# Side-chain swaps in a nanobody against an Icd-like protein

The starting design is a nanobody that rests all three CDR loops and part of its framework against the host cell division inhibitor Icd-like protein from Enterobacterales.

Target sequence: MQDHITHPQGRNNYTWRFLAINRHDKNAKPCRLSIEAATEREARRILAPHFILSLAARLPLPEVRNA

Starting design: EVQLVESGGGLVQPGGSLRLSCAASGFTSDVYVDSWVRQAPGKGLEWIGRILSGGDTDYNPSLKSLVTISRDNSKNTLYLQMNSLRAEDTATYYCARNEIIPEGDPYYIGRRSLYWGQGTTVTVSS

Backbone model:
């Protein structure tokens, strides 16, 4: 099963990298998160409920490997 | 160990309704995307929709008026409500989870892992 199962439109994805602070830990150190999504908006929809986010990069999707 | 277990399938008459459940256990991340997918006999996989860990949903436009996806966090259980069922809705229904695991300072790489349930069979028969 491929990422297409969660993205029925078949759009190209990118890796979105954020600098992130966990909303539930006031002593959290900033960390970096990466997530595959077609758009920054989609990436933020998934992550923003959990983290305060600053965009750091948009990267090409790495080669897909399925197990 | 992680596990997704679907239940609630069975025989239903055309026009009927059915709620499927997917119990999740063993997952360690609060960041995930849950999906429902079905496979009719002799056909490929058809995406039904998803619910994000933050609560937002997206649906296959062809099915949007017939289905509702929800989750009960206290039971760690995903639901698929289906209404106005037709013979073409006969399929094995699967839940799937993509889990996102944030990693440590100074550089995290979140990863996606895709896990599947065993499926539950729905038969709509006139």
């Amino acid at each position: 099963m491929q990422d297409h199962i969660t993205h029925p439109q078949g759009r190209n994805n990118y890796t979105w990298r954020f600098l992130a602070i966990n909303r539930h830990d006031k002593n959290a150190k900033p960390c970096r998160l990466s997530i595959e999504a077609a758009t920054e908006r989609e990436a933020r929809r998934i992550l923003a409920p959990h983290f305060i986010l600053s965009l750091a990069a948009r990267l090409p999707l790495p080669e897909v490997r399925n197990a | 160990e992680v596990q997704l277990v679907e239940s609630g399938g069975g025989l239903v008459q055309p026009g009927g309704s059915l709620r499927l459940s997917c119990a999740a256990s063993g997952f360690t991340s609060d960041v995930y995307v849950d999906s429902w997918v079905r496979q009719a006999p002799g056909k490929g996989l058809e995406w039904i929709g998803r619910i994000l860990s933050g609560g937002d949903t997206d649906y296959n436009p062809s099915l949007k008026s017939l289905v509702t996806i929800s989750r009960d966090n206290s039971k760690n259980t995903l639901y698929l409500q289906m209404n106005s069922l037709r013979a073409e809705d006969t399929a094995t229904y699967y839940c799937a989870r993509n889990e996102i695991i944030p990693e440590g300072d100074p550089y995290y790489i979140g990863r996606r892992s895709l896990y599947w349930g065993q499926g539950t069979t729905v038969t709509v028969s006139s």

Numbering runs sequentially along each chain, without an antibody scheme. CDR1 meets target Ile46 and His50, while CDR2 forms salt bridges with Glu42 and Arg45 in the same helical region. CDR3 lies against the target's strands, and the framework covers target Ile5 and Pro8. Every structure and outcome here is computed, and none comes from a binding measurement.

## Glu99Ala

Binder Glu99, in CDR3, has no steady target contact. What happens when it shrinks to alanine?

Prediction: The modelled interaction gets stronger, and this mutant becomes the current lead. Alanine also lacks a partner, but the pose shifts: binder Asp105 pairs with target Arg32, while binder Ile100 and Pro102 lose their packing. The benefit is probably indirect.

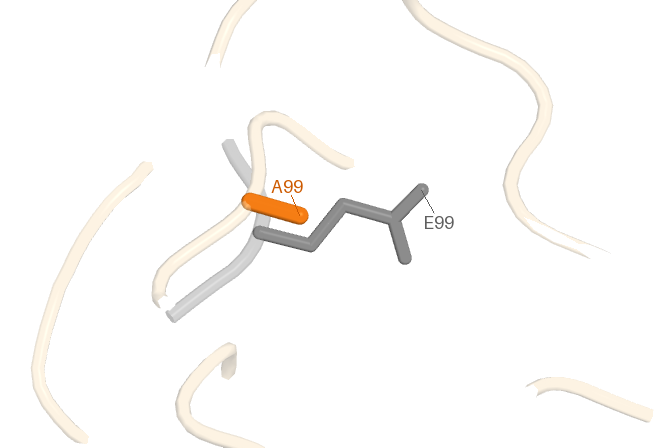
Glu99Ala, with the old side chain gray and the new one orange; target residues, blue in close-ups, are too distant to appear here. These views use one predicted model apiece and draw its polar contacts as dashes; a bond that most other predictions lack is treated as absent in the text.

## Tyr108Phe

Tyr108 in CDR3 lies against target Glu36 and hydrogen-bonds to it. How does phenylalanine compare?

Prediction: This mutant is predicted to bind more weakly. In a shifted pose, the ring meets target Pro62, and binder Ile109 loses its backbone hydrogen bonds to target Ser34 and Glu36. The hydroxyl likely helps align the loop with the strand.

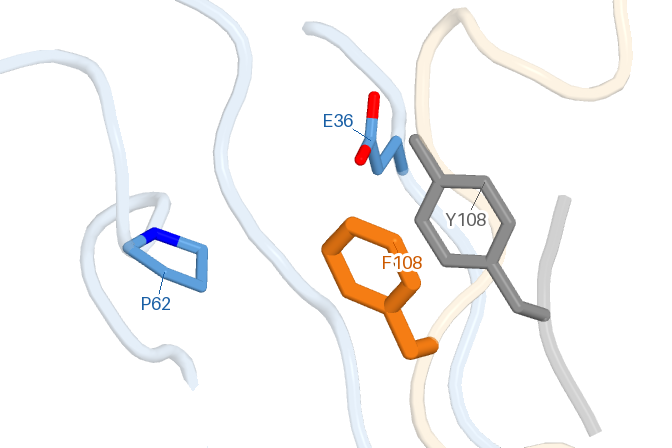
Tyr108Phe near target Glu36 and Pro62, with the old binder overlaid on the new pose.

## Arg50Ile

Arg50 in CDR2 forms a salt bridge with target Glu42, close to the like charge of target Arg45. What does isoleucine do here?

Prediction: The swap is predicted to be very harmful, and the binder cannot be placed reliably. Losing the salt bridge probably outweighs any relief from repulsion.

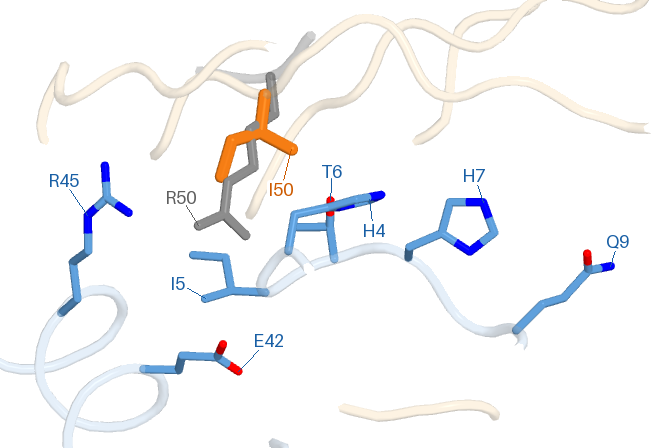
Arg50Ile with target residues including Ile5, Glu42 and Arg45.

## Leu52Tyr

Leu52 in CDR2 nestles against target Arg45 and Ile46. How does tyrosine fare?

Prediction: Much weaker binding is expected. Tyrosine keeps both contacts and adds a hydrogen bond to target Glu42, while binder Val37 leaves target Thr6. These contacts do not explain so large a drop, though the ring may fit poorly.

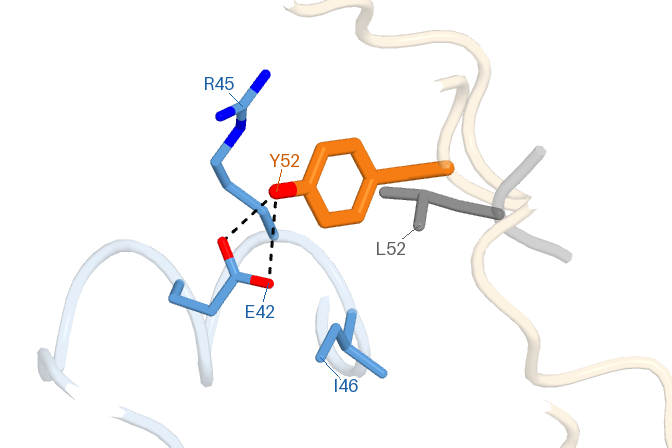
Leu52Tyr beside target Glu42, Arg45 and Ile46.

## Arg112Pro

In the current lead, CDR3's Arg112 makes no lasting contact with the target. What follows from a proline here?

Prediction: The modelled interaction gets far weaker, with no dependable pose. Proline restricts the backbone and lacks an amide hydrogen, so it may distort the loop.

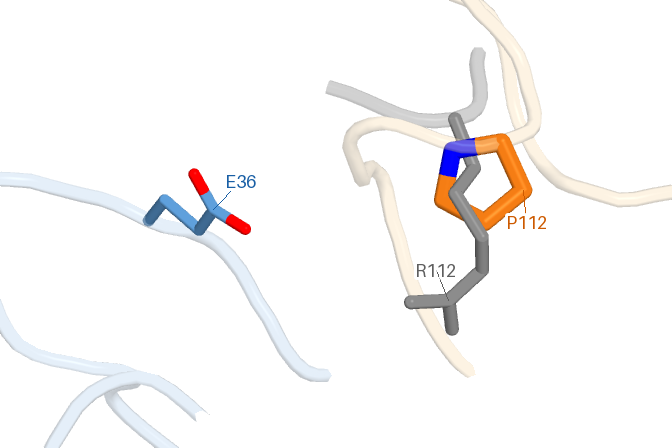
Arg112Pro with target Glu36.

## Tyr107Asn

Tyr107 in CDR3 touches target Cys31 and shares backbone hydrogen bonds with target Arg32 and Ser34. What is the effect of asparagine?

Prediction: The swap is predicted to be harmful. The pose shifts, leaving asparagine without a steady partner. Despite new packing elsewhere, binder Asp105 loses its salt bridge and Tyr108 its hydrogen bond. A large ring probably steadies the backbone pairing.

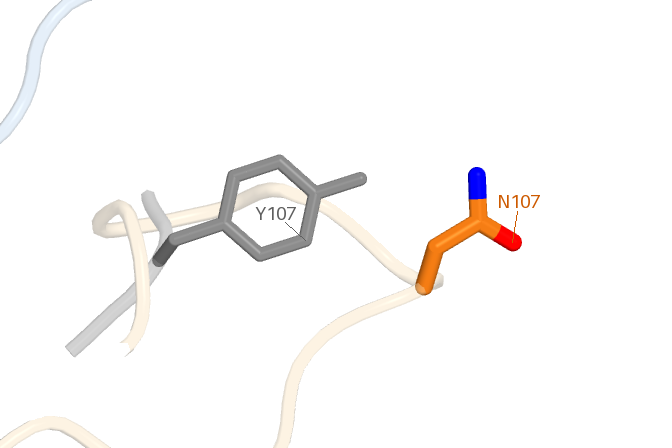
Tyr107Asn, with the old binder overlaid on the new pose and no target residue near enough to draw.

## Asn98Lys

Asn98, at the start of CDR3, has no steady partner on the target. How does lysine change things?

Prediction: This mutant is predicted to bind more tightly and becomes the current lead, retaining Ala99. Lysine makes no lasting target contact either, and binder Val37 loses touch with target Thr6, so the contacts leave the gain unexplained.

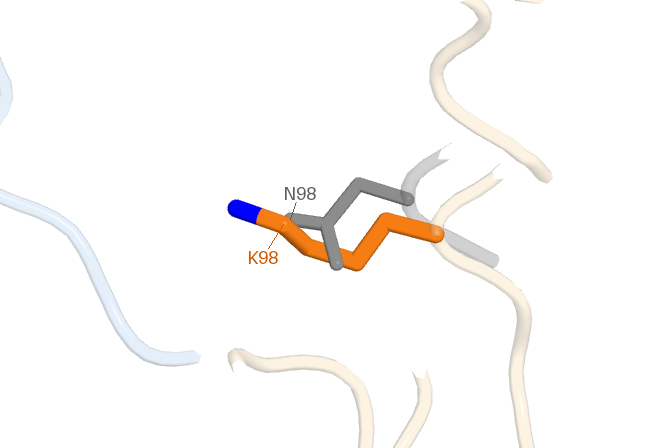
Asn98Lys, with no target residue close enough to show.

## Arg111Trp

Arg111 in CDR3 holds target Glu36 through a salt bridge and a backbone hydrogen bond. What if it becomes tryptophan?

Prediction: Modelled binding weakens sharply. Tryptophan leans on target Ile35 and Glu36 in an altered pose, and binder Asp105 loses salt bridges to target Arg17 and Arg32. Packing apparently cannot replace the charge pairing.

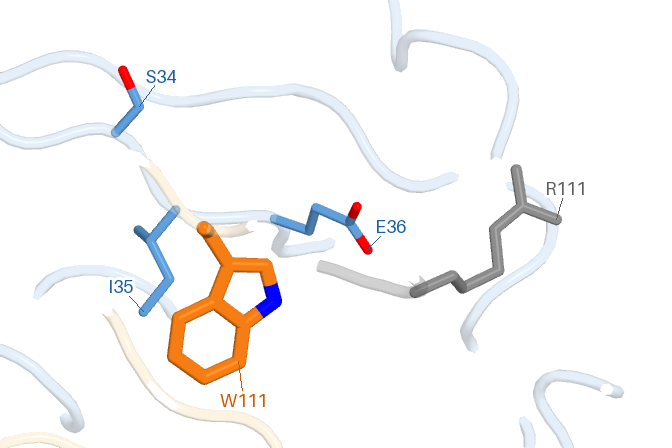
Arg111Trp near target Ser34, Ile35 and Glu36, with the old binder overlaid on the new pose.

## Asp58Gln

Asp58 in CDR2 forms a salt bridge with target Arg45. How does glutamine perform there?

Prediction: This mutant is predicted to bind much more weakly. Glutamine finds no steady contact, suggesting that a neutral amide is a poor substitute for the negative charge.

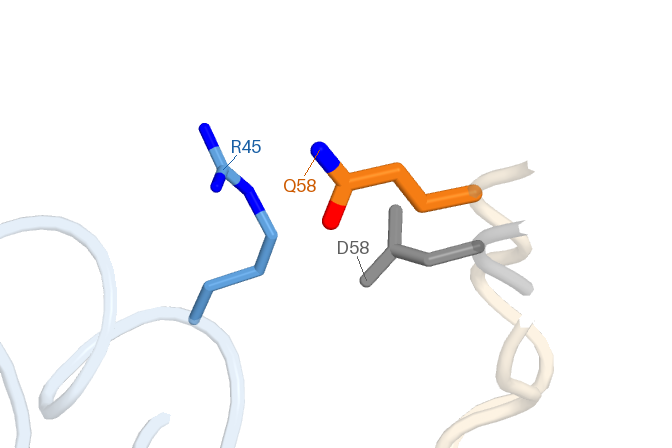
Asp58Gln with target Arg45.

## Val31Ser

Val31 in CDR1 sits against target His50 and Phe51. What comes of swapping in serine?

Prediction: The modelled interaction becomes much weaker, and the binder's placement is uncertain. Small, polar serine probably lacks the close nonpolar fit that valine offers these two rings.

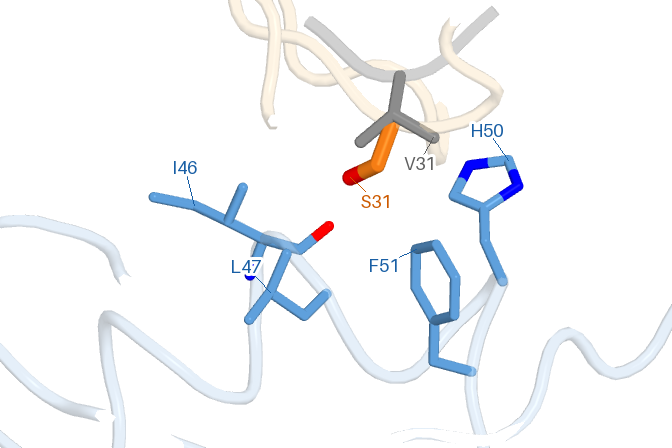
Val31Ser with target Ile46, Leu47, His50 and Phe51.

## Asp58Tyr

The current lead's Asp58 pairs with target Arg45. What does tyrosine do in its place?

Prediction: The swap is predicted to be very harmful, and no reliable pose emerges. An aromatic ring can stack on arginine, but as with glutamine, the missing charge is the likely problem.

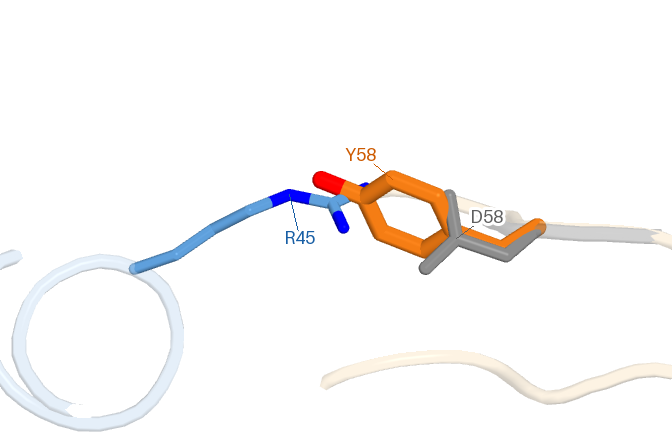
Asp58Tyr near target Arg45, with the mutant overlaid on the earlier design's pose.

## Tyr107Glu

Binder Tyr107 now touches target Cys31 and Leu33, with a backbone hydrogen bond to target Ser34. How does glutamate compare?

Prediction: Far weaker binding is predicted. Glutamate has no steady partner, and the pose moves. Binder Ile100 and Pro102 gain packing, but Asp105 loses both salt bridges and Pro106 leaves target Arg32. Removing the ring again seems to unsettle CDR3.

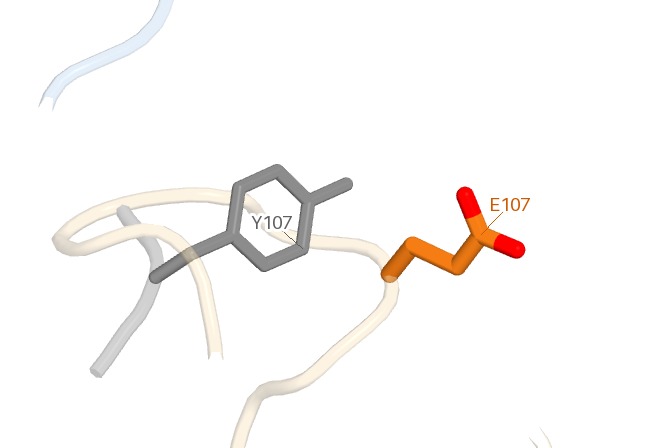
Tyr107Glu, with the old binder overlaid on the new pose and no target residue within drawing range.

## Val31Tyr

Binder Val31 contacts target His50 and Phe51. What happens with tyrosine at this position?

Prediction: The computed interaction weakens greatly. Tyrosine keeps both contacts and hydrogen-bonds to target Asn22, while binder Asp105 loses target Arg17. Taken with serine, this suggests a preference for a compact nonpolar side chain.

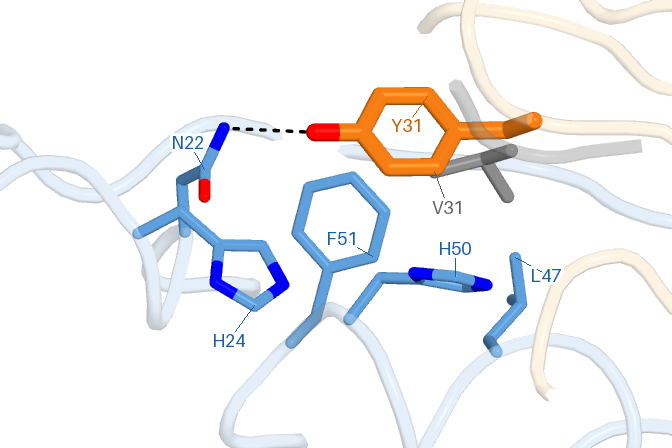
Val31Tyr among target Asn22, His24, Leu47, His50 and Phe51.

## Asp56Gly

Asp56 in CDR2 also forms a salt bridge with target Arg45. What results from replacing it with glycine?

Prediction: The swap is predicted to be harmless but offers no clear gain, so the current lead stays. Glycine only grazes Arg45, which gains a backbone hydrogen bond with binder Thr57. That bond and the remaining Asp58 may compensate.

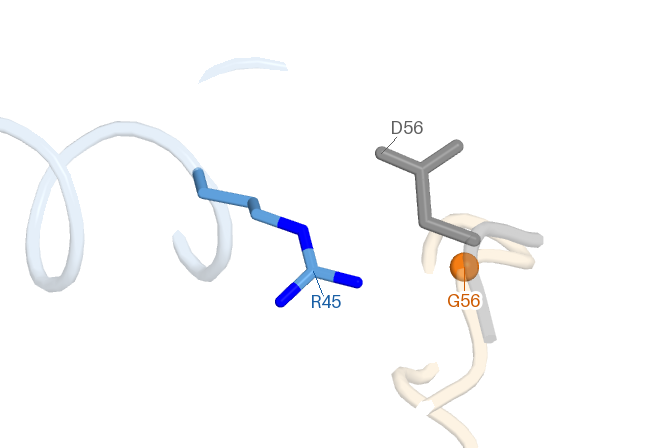
Asp56Gly beside target Arg45.

## Pro106Glu

Pro106 in CDR3 rests against target Arg32. How does glutamate fare?

Prediction: The modelled interaction gets stronger, making this mutant the current lead. Glutamate keeps the packing and forms salt bridges with target Arg17 and Arg32. Binder Asp105 gives up Arg17, while binder Tyr107 regains its backbone bond to Arg32. An acid reaching both arginines likely accounts for the gain.

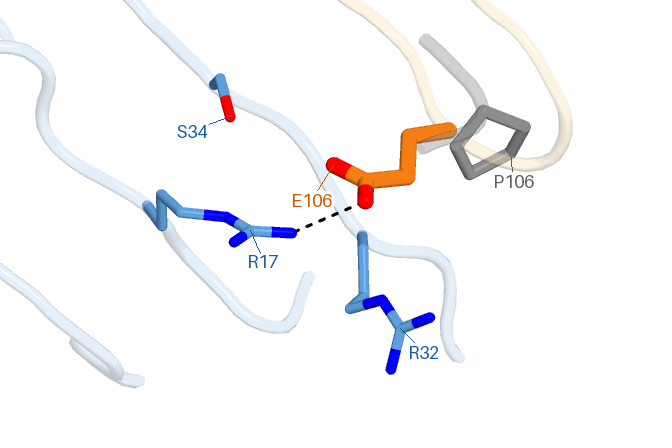
Pro106Glu with target Arg17, Arg32 and Ser34.

## Tyr107Trp

Binder Tyr107 lies against target Cys31, its backbone paired with target Arg32 and Ser34. What does tryptophan do?

Prediction: Predicted binding is about the same, and tyrosine stays. Tryptophan preserves these contacts and also reaches target Leu33. Set beside asparagine and glutamate, this suggests that a large aromatic ring is what counts.

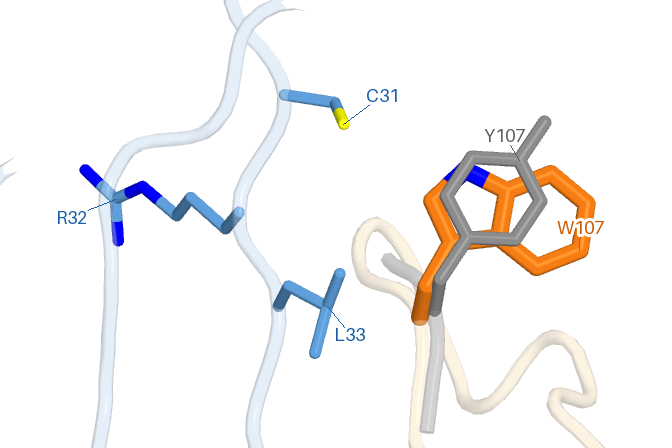
Tyr107Trp beside target Cys31, Arg32 and Leu33.

## Glu99Ala, Asn98Lys and Pro106Glu together

The best design overall carries these three CDR3 swaps and is predicted to bind far more tightly than the start, with a confidently modelled interface.

Final design: EVQLVESGGGLVQPGGSLRLSCAASGFTSDVYVDSWVRQAPGKGLEWIGRILSGGDTDYNPSLKSLVTISRDNSKNTLYLQMNSLRAEDTATYYCARKAIIPEGDEYYIGRRSLYWGQGTTVTVSS

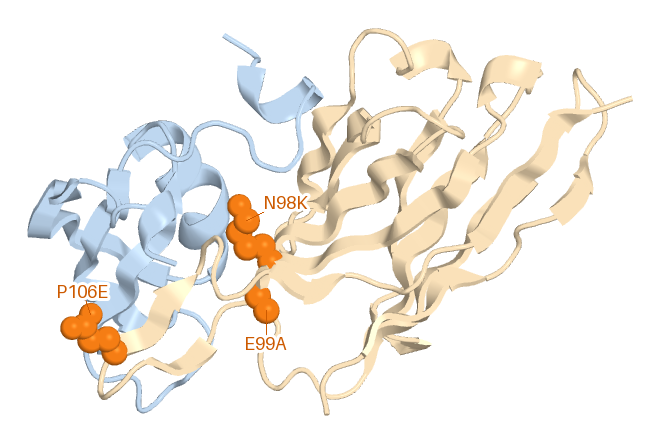
The final complex, with the target pale blue, the binder pale orange and the side chains of Lys98, Ala99 and Glu106 as orange spheres.

Along the target's strand, the predictions favor backbone pairing through binder residues 107 and 109, supported by an aromatic ring at 107 and tyrosine's hydroxyl at 108. They also favor matched charges: binder Glu106 facing target Arg17 and Arg32, and binder Arg111 facing target Glu36. Binder Lys98 and Ala99 appear to help indirectly.

On the helical face, they favor binder Arg50 opposite target Glu42, binder Asp58 opposite target Arg45, and modest aliphatic side chains at binder positions 31 and 52. Binder Asp56 appears dispensable. The changes to avoid in the binder are removing the charge at 50, 58 or 111, serine at 31, tyrosine at 31 or 52, and proline at 112.